Target, NADAR domain-containing protein: MIKFSRSNEKYGCFSNFYPCSVEYGGIVYPNSECAWQSLKTLDMEKRKKFATYKAAGAKKMGRRVELRSDWEEVKYQLMVNVCYAKFSQNKELKSILQATGEEELIENTTAWHDNVWGNCECERCKETEGKNLLGKALMEVRSKLK
Starting antibody Fv, heavy chain then light chain: VH: EVKLEESGGGLVQPGGSMKLSCAASGFDFSDLSMDWVRQSPEKGLEWVAEIDIPDDGPAIHYAESVKGRFTVSRDDSKSSVYLQMNSLRAEDTGIYYCSGQSLLYWGQGTLVTVSA VL: QVVLTQSPGIMSASPGEKVTITCSASSSVSLMYWFQQKPGTSPKLWIYSTRNLASGVPARFRGSGSGTSYSLTISRMEAEDAATYYCQQSFGGISTFGGGTKLEIK

A model of the two together, with the target as the first chain:
């Protein structure tokens, strides 16, 4: 089992905040957070604007964007798609992900209490196991990489 | 439209201190990462410091040449970013630009001259 | 700290000529940014995230590269393209600029 966060020396690159080139839908993003948050809208000009934010700014802007009507239905698959782009396009990151073999990957979200995309271990959040959707998306991507 | 306006530059002696200000308008300042960049004929463009938006703690970074002497800060309620410059040296002379959103927005710059 | 080396330092080009400016990094970076600056003005973001053209940038401009080697290309030089171009990177949160390339029209 590998628990990761953006500050982890070896596995910090699994975080959507990790700075790396991610090309998706004809736009080059500075990290997978910018890419994923941009997919909340179908407007290509607004998507391009997300590529000018840092990850924290993209996350904040993503909370205010007018959501596409199907967002809740597609958001997980879009995370898988964005992560696939990230790890297939960045050879060093691909190697790190593949080297985790069959280990369970869990995003530690204790710092911001997100039990949807990760698992929060604080005393209050601990009562409900986190869904770990980012970890699941990464493991799905790992199984698909050549 | 986003506007950035620097102020506080001027003449200062070596070893002195100066505080630069940058006022932003025309956008939600709390969404912007902010940078200070300086320019001189000898060195061209030189990045000085970055302060990102608060998230799980501020992400503040400094160029090695200014680390320990300069402090960047922000006040979101005033839509402003600041650069406190201490122990100034002649090589700190230049035009200081405030820049935002991964260097997308730029002010007009304020001149800092460090000379005896 | 990543050192960016631009080549050439100064160049001239005739109208219609293809122009290529290079930026070499001392270690691998993930993305490259390009700025245009004309005398008496602030730098303008020209190309971001290696290949994206900033708003208002003519389609004759192209950014490319990866790892340690990046370039800015103008397919057909125009008089208005005369300016100084800087590359910039921020991998690891520490930004650095190249020394600049002054592009002149013949």
């Amino acid at each position: 089992m590998i628990k990761f966060s953006r500050s982890n020396e070896k596995y910090g690159c699994f975080s959507n905040f990790y700075p790396c080139s991610v090309e998706y839908g004809g736009i080059v993003y500075p990290n997978s957070e910018c890419a994923w948050q941009s997919l909340k809208t179908l407007d290509m000009e607004k998507r391009k604007k997300f590529a000018t934010y840092k990850a924290a700014g993209a996350k904040k802007m993503g909370r205010r964007v007018e959501l596409r009507s199907d967002w809740e239905e597609v958001k997980y698959q879009l995370m898988v798609n964005v992560c696939y782009a990230k790890f297939s396009q960045n050879k060093e990151l691909k190697s790190i992900l593949q080297a985790t073999g069959e280990e369970e990957l869990i995003e530690n979200t204790t710092a911001w209490h997100d039990n949807v995309w990760g698992n929060c271990e604080c005393e209050r959040c601990k009562e409900t196991e986190g869904k770990n959707l980012l970890g699941k998306a990464l493991m799905e991507v790992r199984s698909k990489l050549k | 439209e986003v506007k950035l306006e620097e102020s506080g530059g001027g003449l200062v002696q070596p070893g002195g201190s100066m505080k630069l200000s940058c006022a932003a308008s025309g956008f939600d300042f709390s969404d912007l990462s902010m940078d200070w960049v300086r320019q001189s004929p000898e060195k061209g463009l030189e990045w000085v410091a970055e302060i990102d938006i608060p998230d799980d703690g501020p992400a503040i970074h400094y160029a090695e040449s200014v680390k320990g002497r300069f402090t960047v800060s922000r006040d979101d309620s005033k839509s402003s970013v600041y650069l406190q410059m201490n122990s100034l040296r002649a090589e700190d002379t230049g035009i200081y630009y405030c820049s935002g959103q991964s260097l997308l927005y730029w002010g007009q710059g304020t001149l800092v001259t460090v000379s005896a | 700290q990543v050192v960016l080396t631009q080549s050439p330092g100064i160049m001239s080009a005739s109208p219609g000529e293809k122009v290529t400016i290079t930026c070499s990094a001392s270690s691998s970076v993930s993305l490259m940014y390009w700025f245009q600056q004309k005398p008496g003005t602030s730098p303008k973001l020209w190309i971001y995230s290696t290949r994206n053209l900033a708003s208002g940038v003519p389609a004759r401009f192209r950014g490319s590269g990866s790892g340690t080697s990046y370039s800015l290309t103008i397919s057909r030089m125009e008089a208005e393209d005369a300016a100084t171009y800087y590359c910039q990177q921020s991998f690891g949160g520490i930004s650095t600029f190249g020394g600049g390339t002054k592009l002149e029209i013949k």

Residues are numbered sequentially along each chain as shown, so antibody numbers won't match the usual schemes. Everything here, structures and changes in binding alike, comes out of a computer model: treat it as reasonable guesswork, since nothing was measured.

The site is strikingly basic. Target K54, K60 and R64 sit on or beside its helices, and R6 lies in a nearby loop. In the starting model the heavy chain meets them with acids: D28 and D31 form salt bridges with R64, E50 with K54, and D55 and D56 with R6. Between the charges, heavy-chain I53 packs against A56 and K60, while Q101, S102 and L104 sit over T52. The light chain covers the neighbouring strand and loops, with L31 on S21 and P30, Y48 on A51 and T52, R51 paired with E23, and N52 hydrogen-bonded to the backbone of V28.

Each variant below is built on the running best at that point, which is also what it is compared with.

## Heavy-chain D52T and D55K

Both substitutions are in CDR-H2. D52 only grazes target K54, while D55 forms a salt bridge with R6 and packs on A56.

All told, the D52T/D55K variant is predicted to bind the target far more weakly, so the start remains the running best. The model no longer places either new residue with confidence, so there are no new contacts to read. A likely factor is charge: two acids are gone and a lysine has arrived on a basic surface.

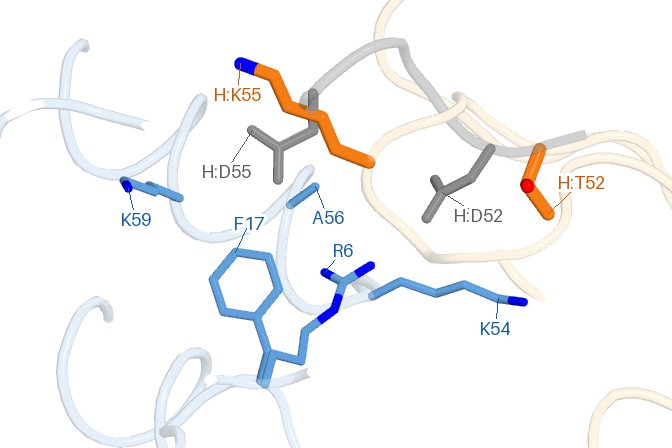
Heavy-chain D52T and D55K, with the old side chains in gray, the new ones in orange and target residues R6, F17, K54, A56 and K59 in blue. Here and below, any dashes link polar atoms that lie close in one sampled model; the text counts only contacts that most of the models share.

## Heavy-chain D55I

Here D55 changes alone, putting its salt bridge with target R6 and its packing on A56 at stake.

Our model suggests that D55I hinders recognition of the target, and the start stays the running best. I55 still packs on A56 and adds F17, but isoleucine has no charge to offer R6. Since this is a single substitution, the loss belongs to it, and the missing salt bridge is the probable reason.

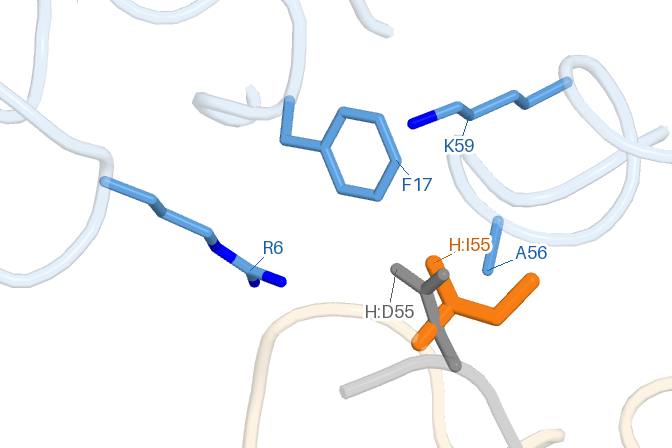
Heavy-chain D55I beside target residues R6, F17, A56 and K59.

## Heavy-chain D55R with light-chain Y48Q

Heavy-chain D55 becomes arginine. In the same variant light-chain Y48, a framework residue packed on target A51 and T52, becomes glutamine.

When D55R and Y48Q are introduced, the modelled complex with the target is far weaker, and the start is kept. R55 sits near target K59, a like charge, and Q48 makes only slight contact with A51 and T52. Heavy-chain Q101 and S102 also lose their contacts with T52. Repulsion at R55 probably contributes, but the pair can't be separated.

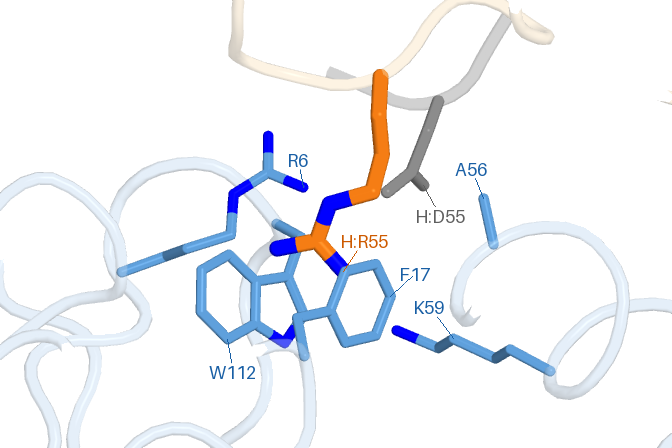
Heavy-chain D55R beside target residues R6, F17, A56, K59 and W112.

## Heavy-chain E50M and S102L

E50, in CDR-H2, packs on target K54 and forms a salt bridge with it. S102, in CDR-H3, hydrogen-bonds through its side chain to the backbone of T52.

All told, the E50M/S102L variant is predicted to bind the target more weakly, and the start carries on. L102 packs on T52, Y53 and K54, but M50 has little contact with K54, and D55 loses its salt bridge with R6. The extra greasy contact seemingly doesn't make up for the lost polar ones; which substitution matters more is unknown.

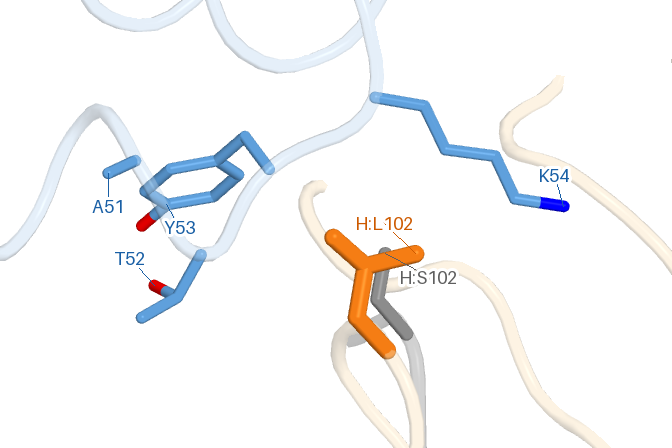
Heavy-chain S102L beside target residues A51, T52, Y53 and K54.

## Heavy-chain I53L with light-chain F91M

Heavy-chain I53 packs on target A56 and K60. Light-chain F91, in CDR-L3, just reaches P19.

Our model suggests that I53L and F91M together have little effect on recognition of the target, and the start is retained. L53 packs on the same two residues, as expected for a swap between similar nonpolar side chains. M91 has no lasting contact, but F91 had little to lose. Some heavy-chain contacts with K54 and T52 also disappear, without a clear cost in the prediction.

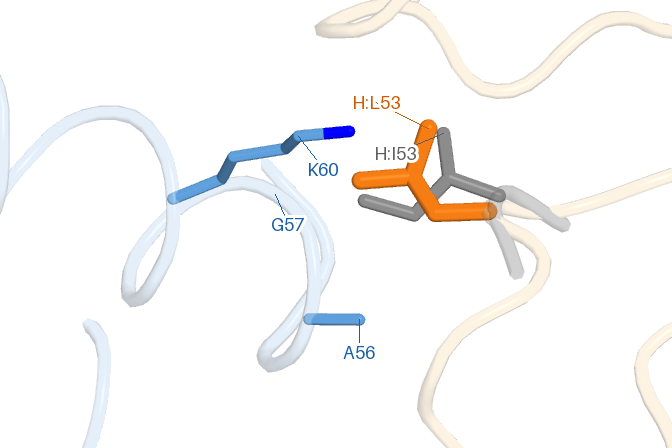
Heavy-chain I53L beside target residues A56, G57 and K60.

## Heavy-chain F27R and D55P

F27, in CDR-H1, has no stable contact with the target. D55 again starts with its R6 salt bridge and A56 packing.

When F27R and D55P are introduced, the modelled complex with the target is about the same, and the start is still the running best. P55 touches nothing consistently, while R27 gains a hydrogen bond to target Y53. That new bond may offset the loss at position 55, but without the single substitutions this is only a possibility.

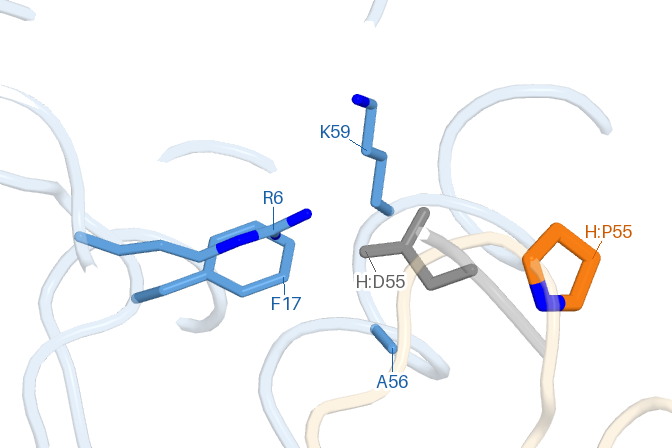
Heavy-chain D55P beside target residues R6, F17, A56 and K59.

## Heavy-chain D28T and S33D

Both positions are in CDR-H1. D28 has a salt bridge with target R64, and S33 packs on K54. One acid is removed and another is added.

All told, the D28T/S33D variant is predicted to bind the target more strongly, so both substitutions carry forward. T28 has only marginal contact with R64, which D31 can still pair with. D33 packs on K54, where a negative charge should suit the lysine better than a neutral serine. That is a plausible reason, though the two effects aren't isolated.

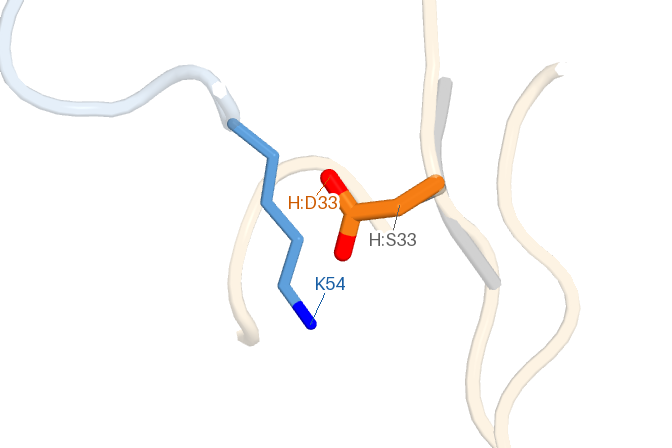
Heavy-chain S33D beside target residue K54.

## Heavy-chain D31S and S102D

D31 forms a salt bridge with target R64, and the S102 side chain hydrogen-bonds to the backbone of T52.

Our model suggests that D31S and S102D together strongly hinder recognition of the target, so neither is kept. S31 packs on K60 and M61 but can't replace the charge facing R64. D102 packs on K54 and no longer bonds to T52. D56 does pair with R6 here, evidently without compensating. Losing the acid at position 31 is a reasonable suspect, not a proven one.

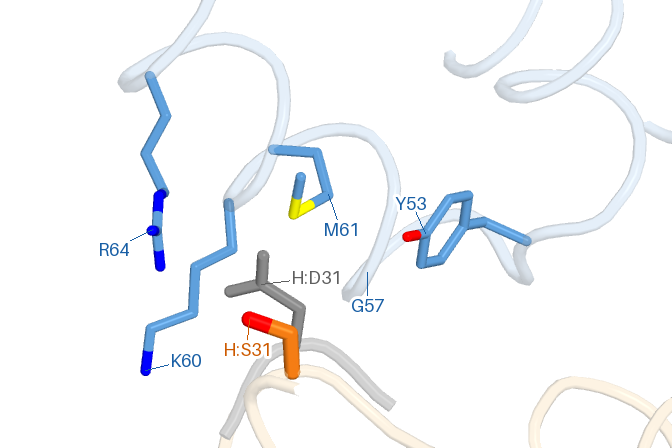
Heavy-chain D31S beside target residues Y53, G57, K60, M61 and R64.

## Heavy-chain L32V

L32, in CDR-H1 between D31 and D33, packs on the aromatic ring-bearing residue Y53 of the target.

When L32V is introduced, the modelled complex with the target is tighter, and V32 joins the running best. The valine still packs on Y53. Nearby, D31 gains a salt bridge with K60, while D55 loses its packing on F17. The smaller side chain may simply let D31 settle better, but the contacts don't settle the matter.

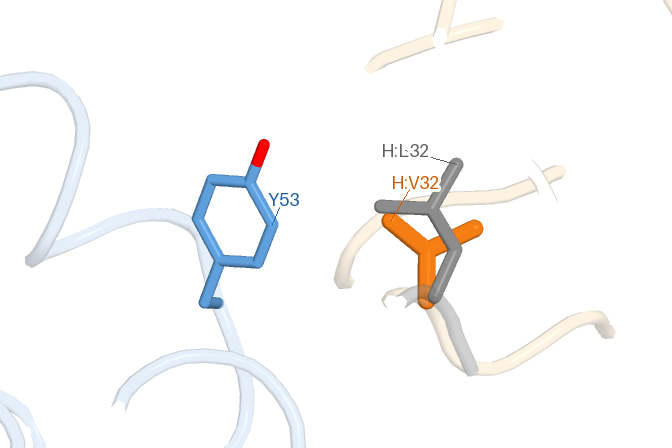
Heavy-chain L32V beside target residue Y53.

## Heavy-chain S30H and E50G with light-chain N52K

Heavy-chain S30 hydrogen-bonds to target K60 through its own backbone, and E50 has its salt bridge with K54. Light-chain N52, in CDR-L2, packs on V28 and bonds to that residue's backbone.

All told, the S30H/E50G/N52K variant is predicted to bind the target far more weakly, and the running best is unchanged. None of the three new residues is placed reliably, so their contacts can't be compared. Removing the E50 charge opposite K54 probably hurts, but the blame can't be divided.

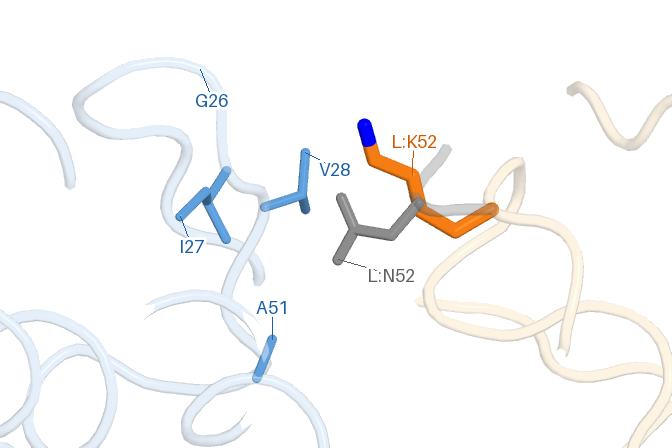
Light-chain N52K beside target residues G26, I27, V28 and A51.

## Heavy-chain V32N and I53K

V32 packs on target Y53, and I53 on A56 and K60. Both nonpolar side chains become polar or charged.

Our model suggests that V32N and I53K together strongly hinder recognition of the target, so both are dropped. N32 has only a glancing contact with Y53. K53 bonds to K60 through its backbone, but its side chain brings positive charge to a basic area. D55 also trades R6 for K59 and R63. The poor charge match at position 53 is a likely contributor.

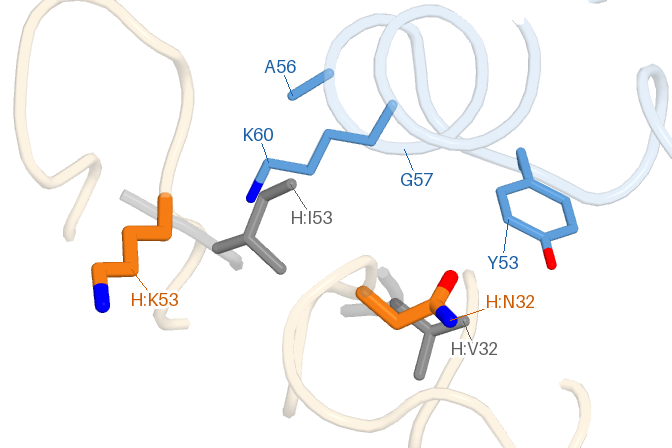
Heavy-chain V32N and I53K beside target residues Y53, A56, G57 and K60.

## Heavy-chain D52E and Q101V with light-chain S30D

Heavy-chain D52 now packs on target K54. Q101, in CDR-H3, hydrogen-bonds to T52 and packs on T52 and Y53. Light-chain S30 sits at the edge of P19, C20 and S21.

When D52E, Q101V and S30D are introduced, the modelled complex with the target is far weaker, and the running best stands. E52 does gain a salt bridge with K54, and light-chain D30 behaves much like S30. V101 keeps Y53 but loses T52, since valine's side chain can't hydrogen-bond. That loss is a fair guess at part of the cause.

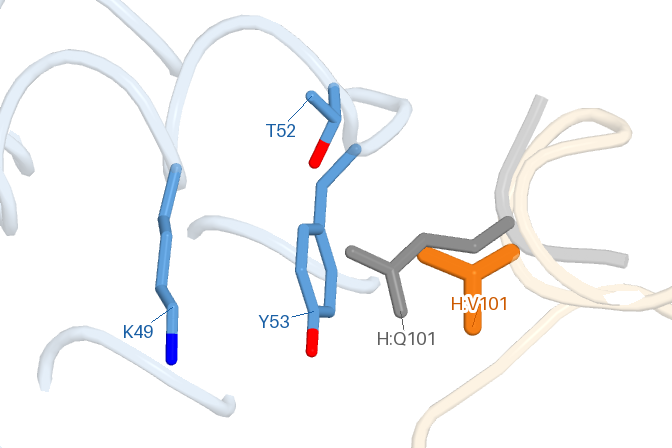
Heavy-chain Q101V beside target residues K49, T52 and Y53.

## Heavy-chain S30F and D31R with light-chain N52I

Heavy-chain S30 makes its backbone bond to target K60, and D31 has salt bridges with K60 and R64. Light-chain N52 again holds V28.

All told, the S30F/D31R/N52I variant is predicted to bind the target far more weakly, and nothing is carried forward. The model gives no trustworthy placement for the new residues. Turning D31 into arginine swaps attraction for repulsion beside K60 and R64, which probably matters, though the other two substitutions may too.

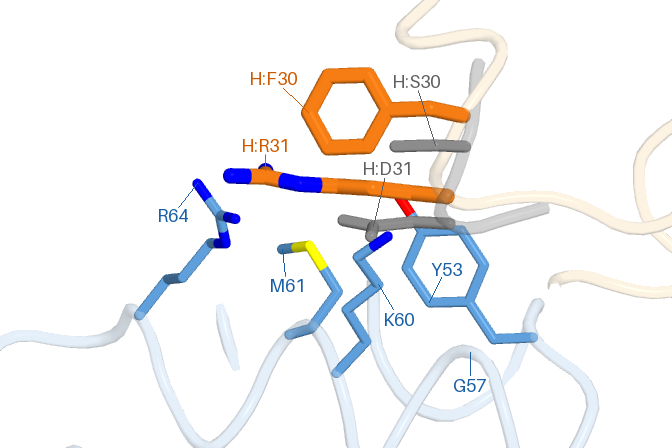
Heavy-chain S30F and D31R beside target residues Y53, G57, K60, M61 and R64.

## Light-chain Y33K, Y48L and N52R

Y33, in CDR-L1, has a slight contact with target P30. Y48 packs on A51 and T52, and N52 on V28, with its side-chain bond to the V28 backbone.

Our model suggests that Y33K, Y48L and N52R together strongly hinder recognition of the target, so the running best stays put. K33 finds no stable partner, and L48 reaches only the edge of T52. R52 moves to K48, bonding to its backbone but placing two positive side chains together. Any of these changes could be responsible.

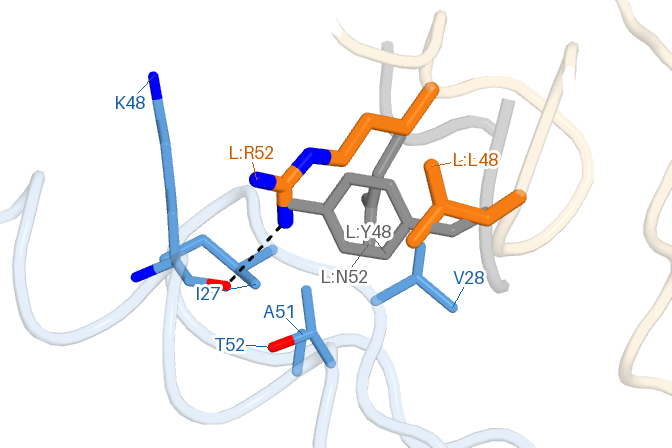
Light-chain Y48L and N52R beside target residues I27, V28, K48, A51 and T52.

## Light-chain L31V, G92F and G93D

L31, in CDR-L1, packs on target S21 and P30. G92 and G93, in CDR-L3, have no stable contact with the target.

When L31V, G92F and G93D are introduced, the modelled complex with the target is tighter, and all three join the running best. V31 keeps both of L31's contacts. F92 packs on Y18 and P19, and D93 forms a salt bridge with K54. Filling two empty positions with an aromatic and an acid is the likeliest benefit, although the three aren't tested separately.

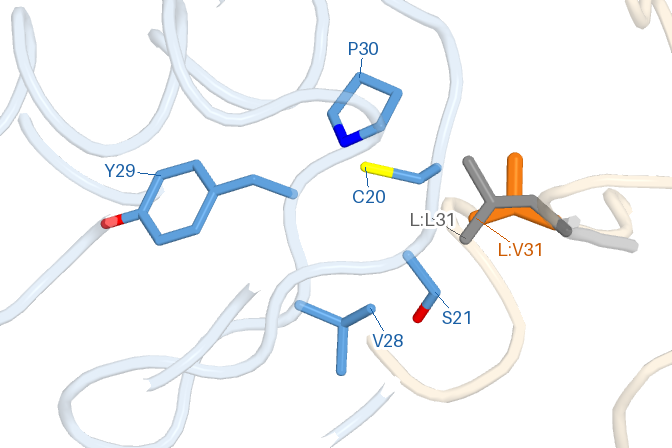
Light-chain L31V beside target residues C20, S21, V28, Y29 and P30.

## Light-chain F91E

In the running best, F91 packs on target P19, next to the new F92.

All told, the F91E variant is predicted to bind the target more weakly, so F91 stays. E91 has no lasting contact, and light-chain S30 also comes off P19. Heavy-chain D31 and D52 pick up salt bridges with K60 and K54, but E50 loses its packing on K54. A charged side chain is probably a poor substitute for phenylalanine against a proline.

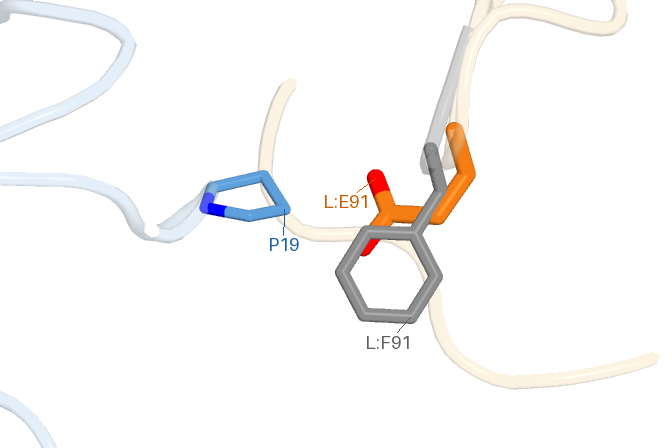
Light-chain F91E beside target residue P19.

## Light-chain Y33F, F91G and F92S

Y33 lightly touches target P30, F91 packs on P19, and F92 packs on Y18 and P19.

Our model suggests that Y33F, F91G and F92S together strongly hinder recognition of the target, and the running best is unchanged. None of the new residues holds a stable contact, and D93 loses its salt bridge with K54. Stripping both CDR-L3 aromatics likely removes much of the nonpolar cover over Y18 and P19, though Y33F can't be excluded as a contributor.

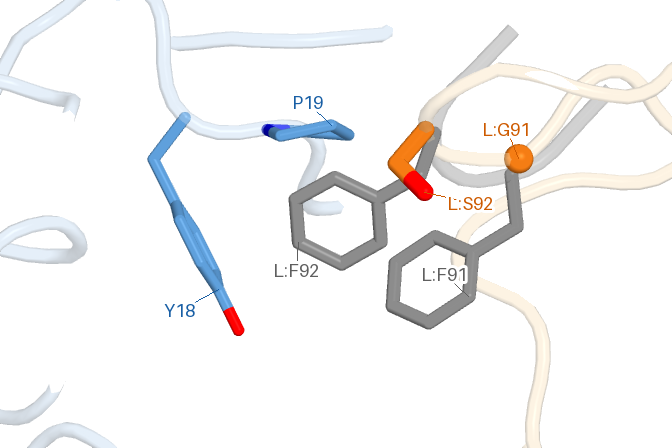
Light-chain F91G and F92S beside target residues Y18 and P19.

## The final design and what this target wants

The overall best is the start plus heavy-chain D28T, L32V and S33D and light-chain L31V, G92F and G93D. It is predicted to bind far more strongly than the start.

Final antibody Fv, heavy chain then light chain: VH: EVKLEESGGGLVQPGGSMKLSCAASGFTFSDVDMDWVRQSPEKGLEWVAEIDIPDDGPAIHYAESVKGRFTVSRDDSKSSVYLQMNSLRAEDTGIYYCSGQSLLYWGQGTLVTVSA VL: QVVLTQSPGIMSASPGEKVTITCSASSSVSVMYWFQQKPGTSPKLWIYSTRNLASGVPARFRGSGSGTSYSLTISRMEAEDAATYYCQQSFFDISTFGGGTKLEIK

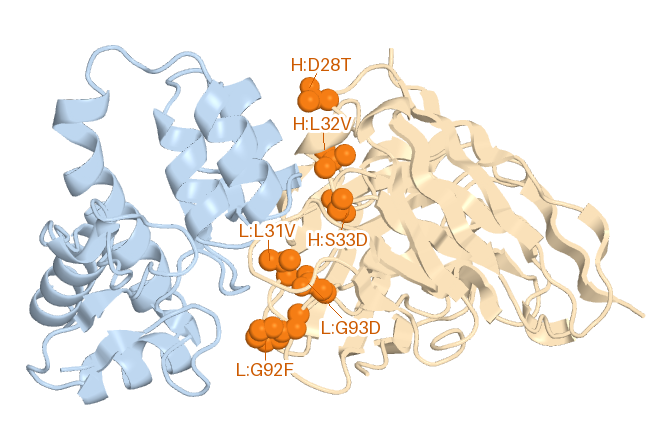
The whole final complex, with the target in pale blue, the binder in pale orange and the side chains that differ from the start as orange spheres.

Above all, the predictions favor acids facing the basic patch. On the heavy chain, D31 serves R64, E50 and D33 serve K54, and D55 serves R6; light-chain D93 adds another partner for K54. The evidence is cleanest at D55, where isoleucine alone is worse. Lysine and arginine there appear only in far weaker combinations, while proline comes out even alongside F27R. D31 and E50 were replaced only in company, always with a weaker prediction. Not every acid is essential: D28 gives way to threonine in a variant that improves.

Between the charges, the heavy chain wants modest nonpolar side chains. Valine at 32 is favored over leucine against Y53, and at 53 isoleucine and leucine look interchangeable over A56 and K60. In CDR-H3, Q101 and S102 are best left polar to bond with T52, though neither was tested alone.

On the light chain, keep Y48 over A51 and T52, and N52 on V28; every variant that changes them is far weaker, always with other substitutions present. Keep aromatics at 91 and 92 for Y18 and P19. F91E alone is worse once F92 is there, whereas methionine at 91 looked harmless earlier, when F91 touched little.

What to avoid, then, is positive charge facing K54, K59, K60 and R64, loss of the acids that answer them, and polar or tiny side chains where the light chain covers P19.